The starting design was a 75-residue minibinder that laid two helices against a bacterial hemerythrin-like domain-containing protein.

Target sequence: MTGLTWNRIKHDVKVDKMNEQHKLLFNILDSLYKVMENKDDRNALVKIINDLITYSKQHLTTEEALLEKYDYPELAEQKEQHKLFIAKIEEFKEDFRKNHFMLHFNMAIFLKTWISNHIEVLDKKYSQFLNDRGVF

Starting design: SELDALEEERLQFLIFLQGWFQREIGEFAARSGDEKLIYEKGPELEAEFRRRFRKFMKKYKKRKAAAEKRLAAAQ

In silico complex, binder last:
């Protein structure tokens, strides 16, 4: 695997369903690195963009609903970051439609940065809160 | 860890190449003033980006494999 690997030490948010959904994003990043290295394949890029759309609809909605159910005090910050993520995916869709240069590269930088700033930091903040309330 | 450092190095290289691309296309736009020529230059710069990334990845894969072997031997 040429991409970033999900690492229990760095990426475990202590909630199994969230961990499994987060792993989908690592697979998407791996696909981007392959496209960047080997060939510019528009079909592969379409699939990657569609997978990001699916990820955002499924995962972000599930995560927000879970945090809302238990009245997580920092839910507003999570929702704001998720709005920025969705806005960025819409930007990638438009860039793809316009055949903007370097799209796959810009997507890879964004996703790696998102994993580092959101999953490794922000999402780990809800671990103890949810575990205290019986969510694993 | 050594693997974390390698992955960070790849991210920094991508950021460097992004900056390089932006500077090259911006410098070309300033000199030419012709939007049509910029459309021709973009693909050339993207091909050069891909060439540099492939060269980096060849070395990265060797370094990653060596690091993984060292970690396995330490267990």
């Amino acid at each position: 695997m040429t991409g970033l690997t999900w690492n229990r030490i760095k990426h475990d948010v202590k909630v199994d369903k969230m961990n499994e959904q987060h792993k989908l994003l690592f697979n998407i990043l791996d696909s981007l690195y392959k496209v960047m290295e080997n060939k510019d394949d528009r079909n592969a890029l379409v699939k990657i963009i569609n997978d990001l759309i699916t990820y955002s609809k499924q995962h972000l909605t599930t995560e927000e609903a879970l945090l809302e159910k238990y009245d997580y005090p920092e839910l507003a910050e999570q929702k704001e970051q998720h709005k920025l993520f969705i806005a960025k995916i819409e930007e990638f869709k438009e860039d793809f439609r316009k055949n903007h240069f370097m799209l796959h590269f810009n997507m890879a930088i964004f996703l790696k940065t998102w994993i580092s700033n959101h999953i490794e930091v922000l999402d780990k903040k809800y671990s103890q809160f949810l575990n205290d309330r019986g969510v694993f | 860890s050594e693997l974390d450092a390698l992955e960070e190095e790849r991210l920094q290289f991508l950021i460097f190449l992004q900056g390089w691309f932006q500077r090259e296309i911006g410098e070309f736009a300033a000199r030419s003033g012709d939007e049509k020529l910029i459309y021709e230059k973009g693909p050339e710069l993207e091909a050069e980006f891909r060439r540099r990334f492939r060269k980096f990845m060849k070395k990265y894969k060797k370094r990653k494999a060596a690091a993984e072997k060292r970690l396995a031997a330490a267990q």

The binder's first helix ran past target Lys10, Tyr33 and Ile109, and its second followed target Met36 and Glu37. Both reached the target loop carrying Phe101 and Met102. Every structure and outcome described here was predicted by computation, and none was measured.

## Variant 1: Leu14Lys

Binder Leu14, in the first helix, rested against target Met36 and Ile109. Lysine was strongly disfavored by the calculation. No reliable pose emerged, plausibly because burying a charge between nonpolar side chains is costly.

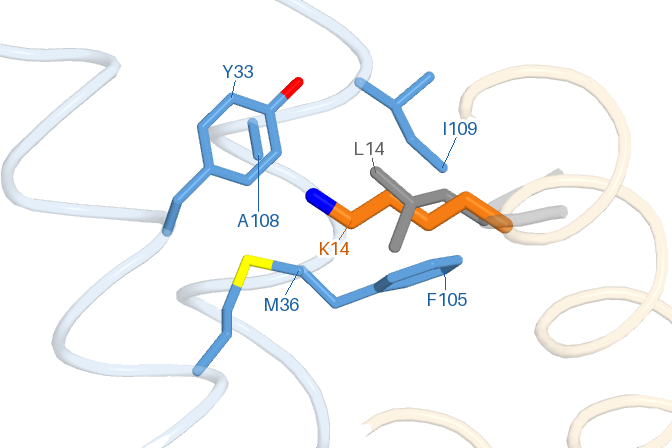
Leu14Lys, overlaid on the earlier pose, with the old side chain gray, the new one orange and target residues including Met36 and Ile109 blue. In every panel, a dashed line is a polar contact in that particular model; the description keeps to bonds found in a majority of the models.

## Variant 2: Arg50Ile

In the second helix, binder Arg50 touched target Asp40 and hydrogen-bonded to target His104 and the backbone of Val35 and Met36. Isoleucine scored about level with the running best and was not kept. It met target Phe105, perhaps trading polar contacts for comparable nonpolar packing.

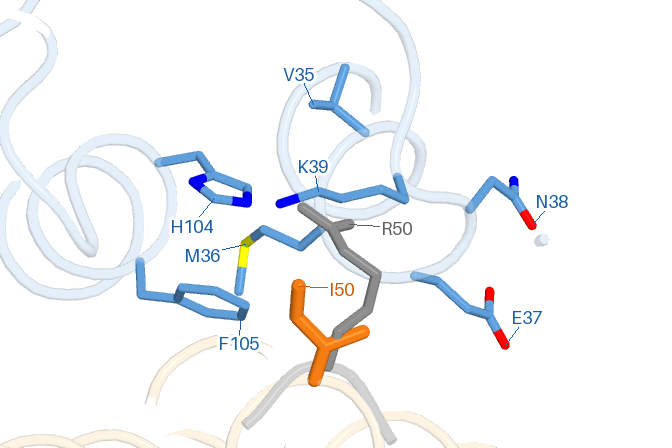
Arg50Ile beside target Val35, Met36, His104 and Phe105.

## Variant 3: Gln18Phe

Binder Gln18, in the first helix, hydrogen-bonded to target Asn106 and lay against Ile109. Phenylalanine scored below the running best. Its placement was uncertain, but a ring unable to hydrogen-bond to Asn106 is a likely cause.

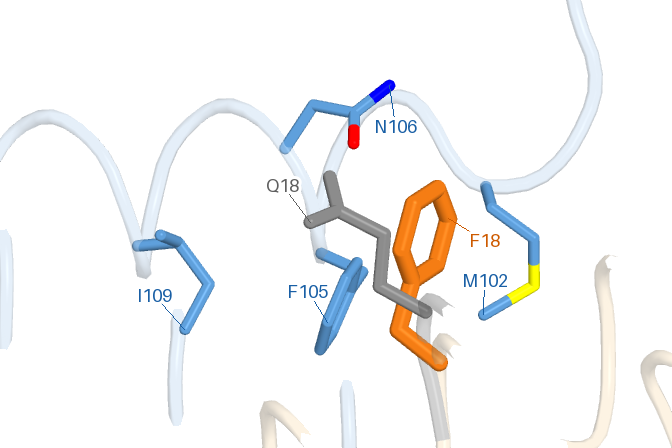
Gln18Phe near target Asn106 and Ile109.

## Variant 4: Lys64His

Late in the second helix, binder Lys64 only grazed target Met1 and Gly3. Histidine made little difference, so lysine stayed. The ring leaned on target Thr2, a peripheral contact that apparently added little.

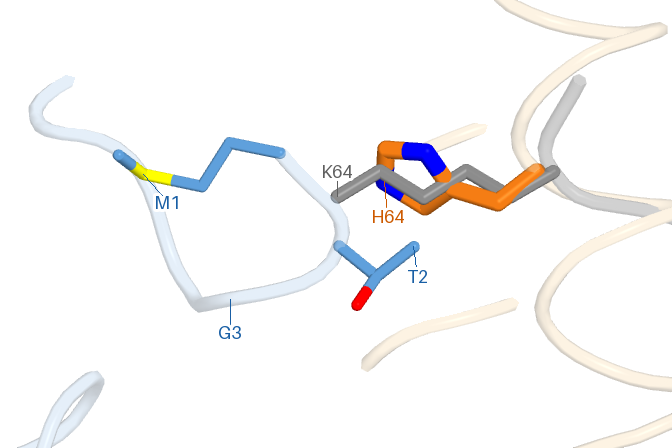
Lys64His beside target Met1, Thr2 and Gly3.

## Variant 5: Asp4Asn

Binder Asp4, early in the first helix, formed a salt bridge with target Lys10. The calculation disfavored asparagine. No dependable pose was found; the amide probably gave up the charge pairing without supplying anything in exchange.

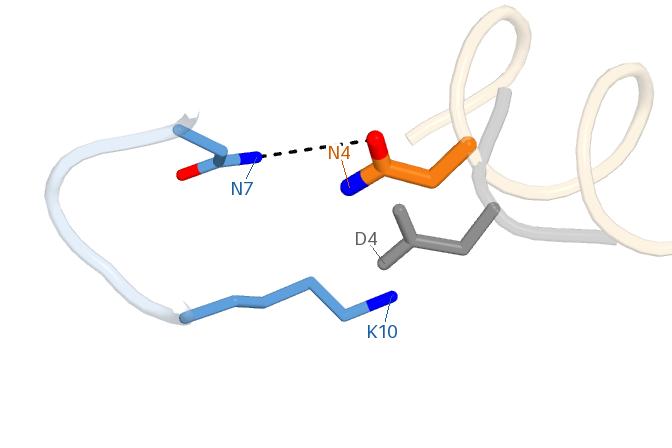
Asp4Asn near target Asn7 and Lys10.

## Variant 6: Arg54Lys

From the second helix, binder Arg54 lay against target Glu37 and hydrogen-bonded to the backbone of Glu37 and Asn38. Lysine scored much the same and was set aside. It merely brushed Glu37, while binder Arg50 picked up the Asn38 backbone, possibly compensating.

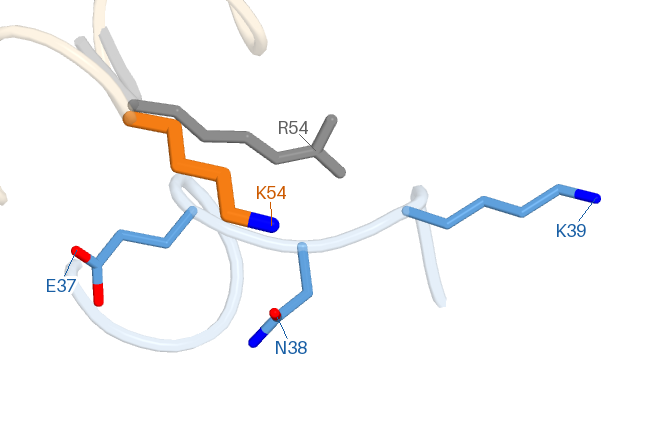
Arg54Lys beside target Glu37, Asn38 and Lys39.

## Variant 7: Asp4Tyr

Binder Asp4, still paired with target Lys10, next became tyrosine. This was neither favored nor disfavored, and aspartate remained. Tyrosine lay along Lys10 and hydrogen-bonded to target Glu120, while binder Glu8 gained a salt bridge to target Lys112. These contacts may have repaid the lost charge pair as asparagine could not.

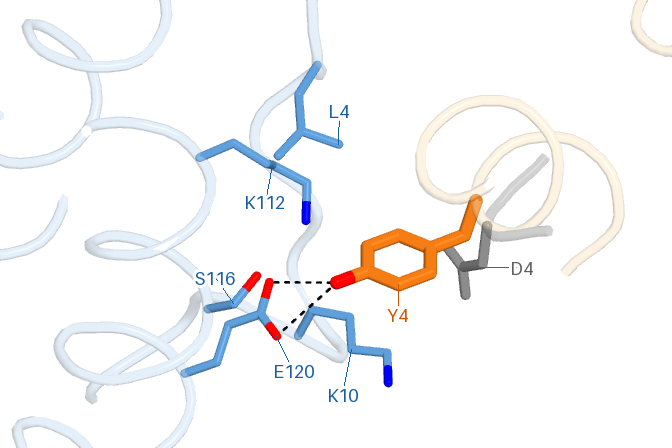
Asp4Tyr with target Lys10, Lys112 and Glu120.

## Variant 8: Pro43Gln

Binder Pro43, in the second helix, touched target Phe101. Glutamine scored above the running best and was carried forward. It also touched Phe101, and binder Arg50 gained a hydrogen bond to the target's Asn38 backbone. Arg54Lys had produced that bond without net benefit, so a likelier explanation is that glutamine, which has the backbone NH that proline lacks, suited the helix better.

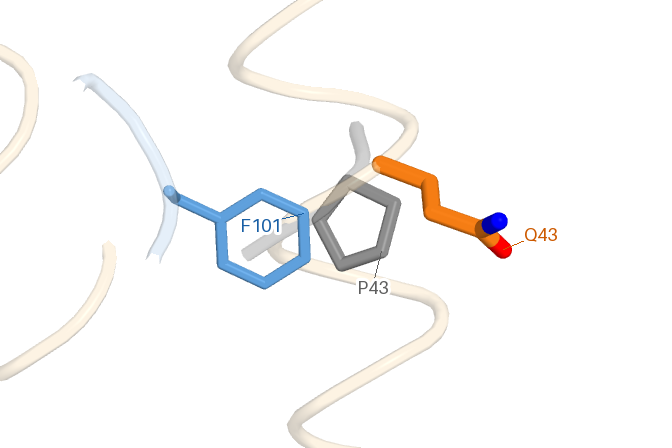
Pro43Gln beside target Phe101.

## Variant 9: Phe21Val

In the first helix, binder Phe21 sat against target Phe101 and Met102. Valine was disfavored. It kept both partners, but binder Tyr39 and Gln43 lost Phe101, even as binder Ile25 gained it and other contacts shifted. The larger ring may have helped seat this target loop.

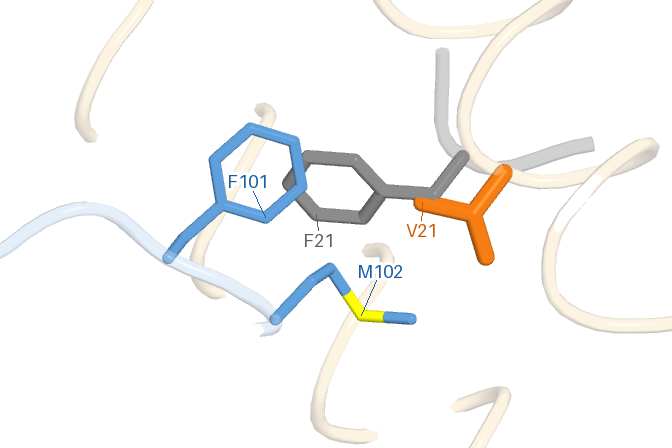
Phe21Val beside target Phe101 and Met102.

## Variant 10: Leu11His

Binder Leu11, in the first helix, contacted target Ile109 and Lys112. Histidine was favored by the calculation and joined Gln43 in the running best. It preserved both contacts and added a hydrogen bond to target Thr113, although binder Leu14 lost target Phe105. A ring that both packs and hydrogen-bonds seems to suit this partly polar patch.

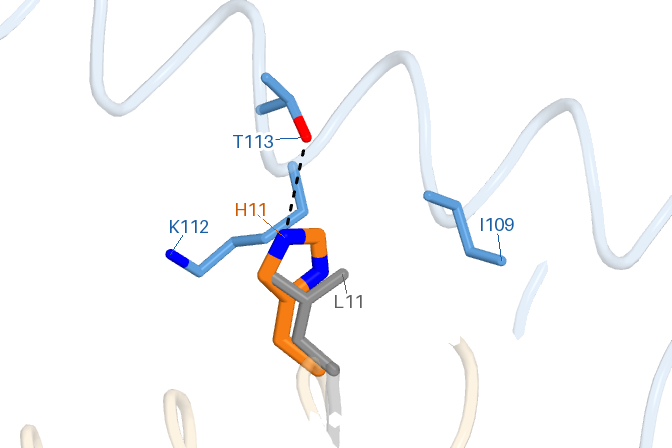
Leu11His with target Ile109, Lys112 and Thr113.

## Variant 11: Gln18Phe

With Gln43 and His11 in place, phenylalanine again replaced binder Gln18, the partner of target Asn106 and Ile109. The variant scored far below the running best. This time the ring settled against target Met102, Asn106 and Ile109, but the Asn106 hydrogen bond vanished, as did the one from binder Glu46 to the Met102 backbone. Extra packing apparently could not replace them.

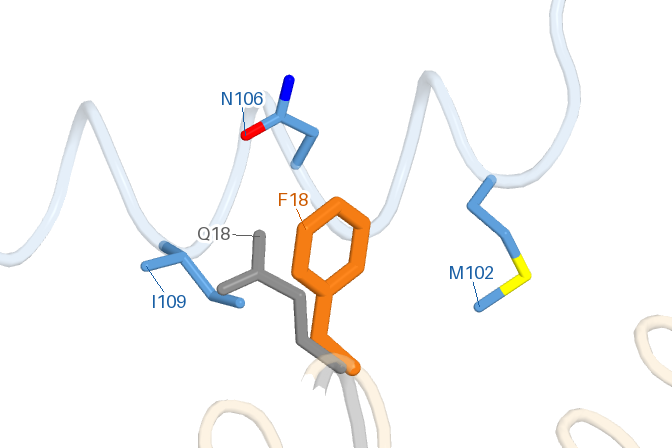
Gln18Phe with target Met102, Asn106 and Ile109.

## Variant 12: Lys64Trp

Binder Lys64 by now hydrogen-bonded to the backbone of target Gly3. Tryptophan left the standing essentially unchanged and was not adopted. It covered target Thr2 and Gly3 and bonded to the Met1 backbone. Binder Glu7 gained a salt bridge to target Lys112 while binder Arg10 lost its Thr2 bond, so gains and losses may have cancelled.

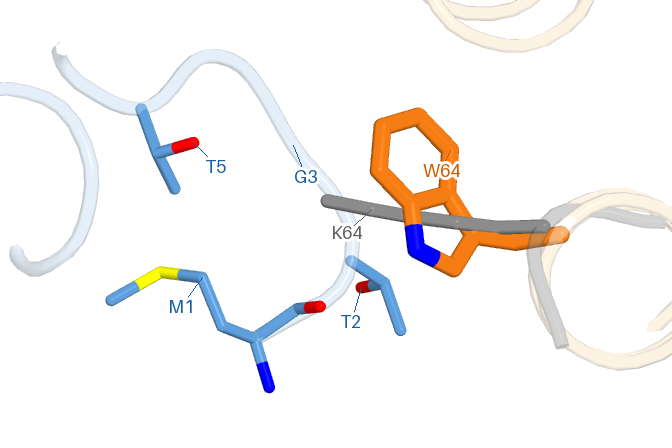
Lys64Trp near target Met1, Thr2 and Gly3.

## Variant 13: Arg50Phe

Binder Arg50 hydrogen-bonded to target His104 and the backbone of Val35, Met36 and Asn38, and also touched Lys39 and Asp40. Phenylalanine scored far above the running best and was kept. Its ring nestled among target Met36, His104 and Phe105, and binder Leu14 and Leu17 both gained contact with Phe105. A broad aromatic face probably filled this site more fully than isoleucine had, while avoiding the cost of stripping water from arginine.

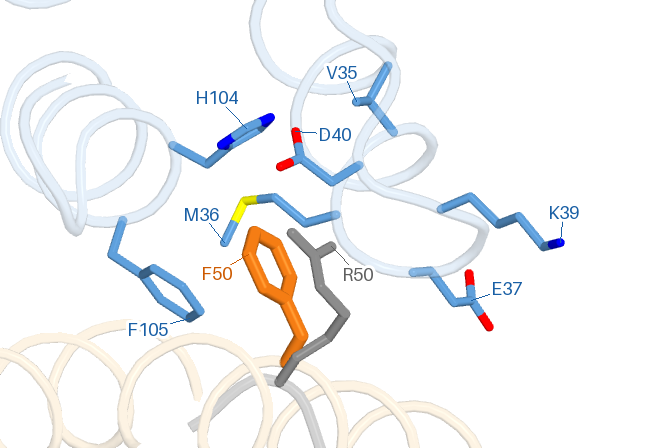
Arg50Phe among target Met36, Asp40, His104 and Phe105.

## Variant 14: Glu46Tyr

Binder Glu46, in the second helix, touched target Phe101 and hydrogen-bonded to the Met102 backbone. The calculation heavily disfavored tyrosine. It contacted target Phe101, Met102 and Phe105, but the hydrogen bond disappeared, and binder Phe50 exchanged target Met36 and His104 for Glu37 and Asn38. The added ring may have crowded Phe50 out of position.

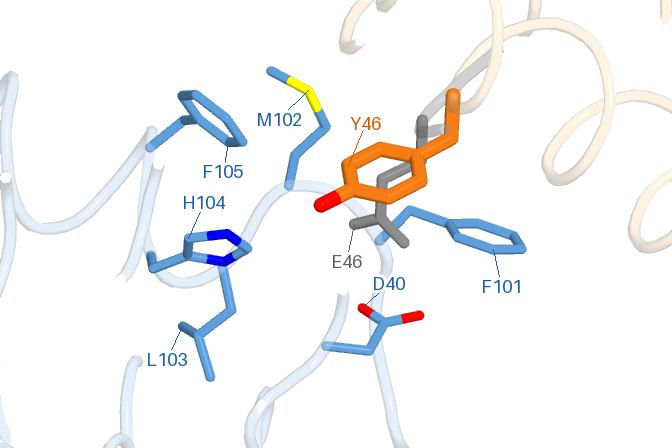
Glu46Tyr near target Phe101, Met102 and Phe105.

## Variant 15: Arg10Leu

From the first helix, binder Arg10 leaned on target Tyr33 and hydrogen-bonded to the Thr2 backbone. Leucine scored on a par with the running best, which stayed unchanged. It retained Tyr33 and lost the bond, while binder Glu7 gained one to the target's Thr5 backbone, suggesting that the arginine's polar contact was replaceable.

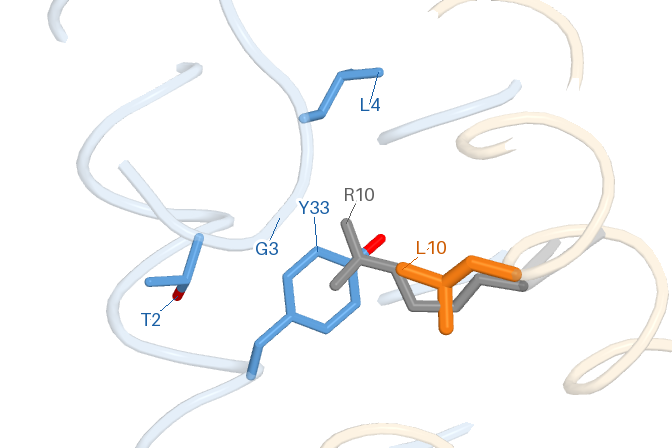
Arg10Leu near target Thr2 and Tyr33.

## Variant 16: Phe50Leu

Binder Phe50 lay among target Met36, His104 and Phe105. With leucine there, the design scored far below the running best. Leucine only skimmed Phe105, which binder Leu17 lost and binder Phe53 gained. Together with the isoleucine result, this suggests that the site rewarded the ring's size and shape beyond simple hydrophobicity.

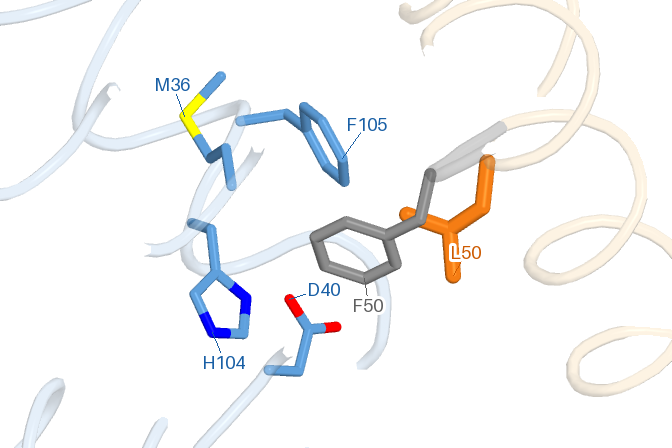
Phe50Leu with target Met36, His104 and Phe105.

## Variant 17: Gly42Leu

Binder Gly42, in the second helix, made only glancing contact with target Phe101. The substitution to leucine was strongly disfavored. Leucine pressed against Phe101, and target Phe105 again exchanged binder Leu17 for Phe53. These contacts do not clearly explain so large a drop, though added bulk may have disturbed the fit.

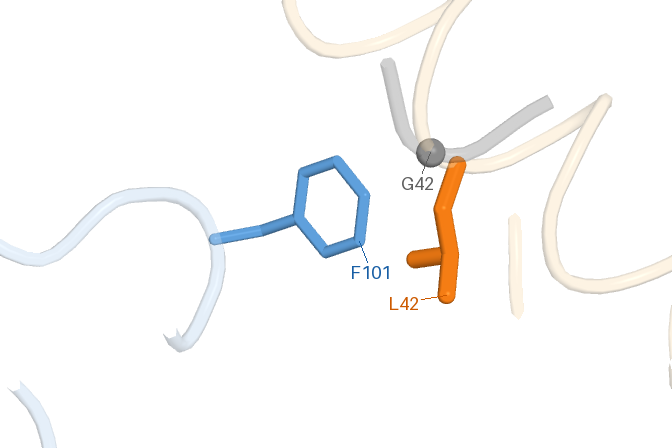
Gly42Leu beside target Phe101.

## The final design

The best design overall carried Pro43Gln, Leu11His and Arg50Phe. It scored far above the start, and its interface was predicted with confidence.

Final design: SELDALEEERHQFLIFLQGWFQREIGEFAARSGDEKLIYEKGQELEAEFFRRFRKFMKKYKKRKAAAEKRLAAAQ

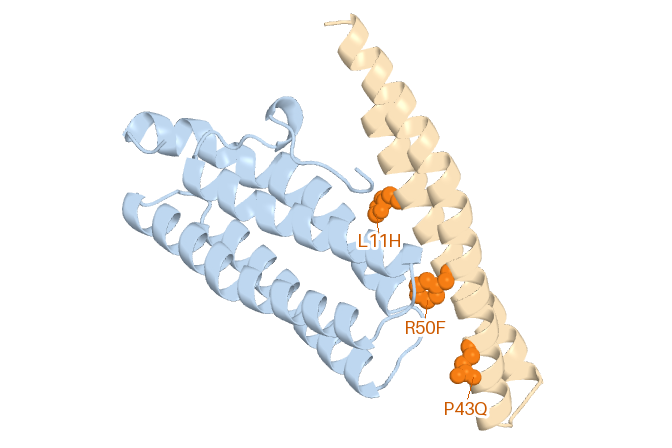
The final complex, with the target pale blue, the binder pale orange and the substituted His11, Gln43 and Phe50 side chains as orange spheres.

## What this target wants from a binder

The predictions favored a nonpolar center over target Met36, Phe105 and Ile109, built around binder Leu14 and an aromatic ring at position 50, with binder Phe21 against the target's Phe101 and Met102. Around that center, they favored binder side chains that both packed and hydrogen-bonded: His11 to target Thr113, Gln18 to target Asn106, and Glu46 to the target's Met102 backbone. Glutamine was preferred to proline at binder position 43.

Binder positions 10, 54 and 64 tolerated the substitutions tried, and position 4 accepted aspartate or tyrosine but not asparagine. The calculations argued against lysine at binder position 14, smaller aliphatic residues in place of Phe21 or Phe50, aromatic rings in place of Gln18 or Glu46, and leucine's bulk at Gly42.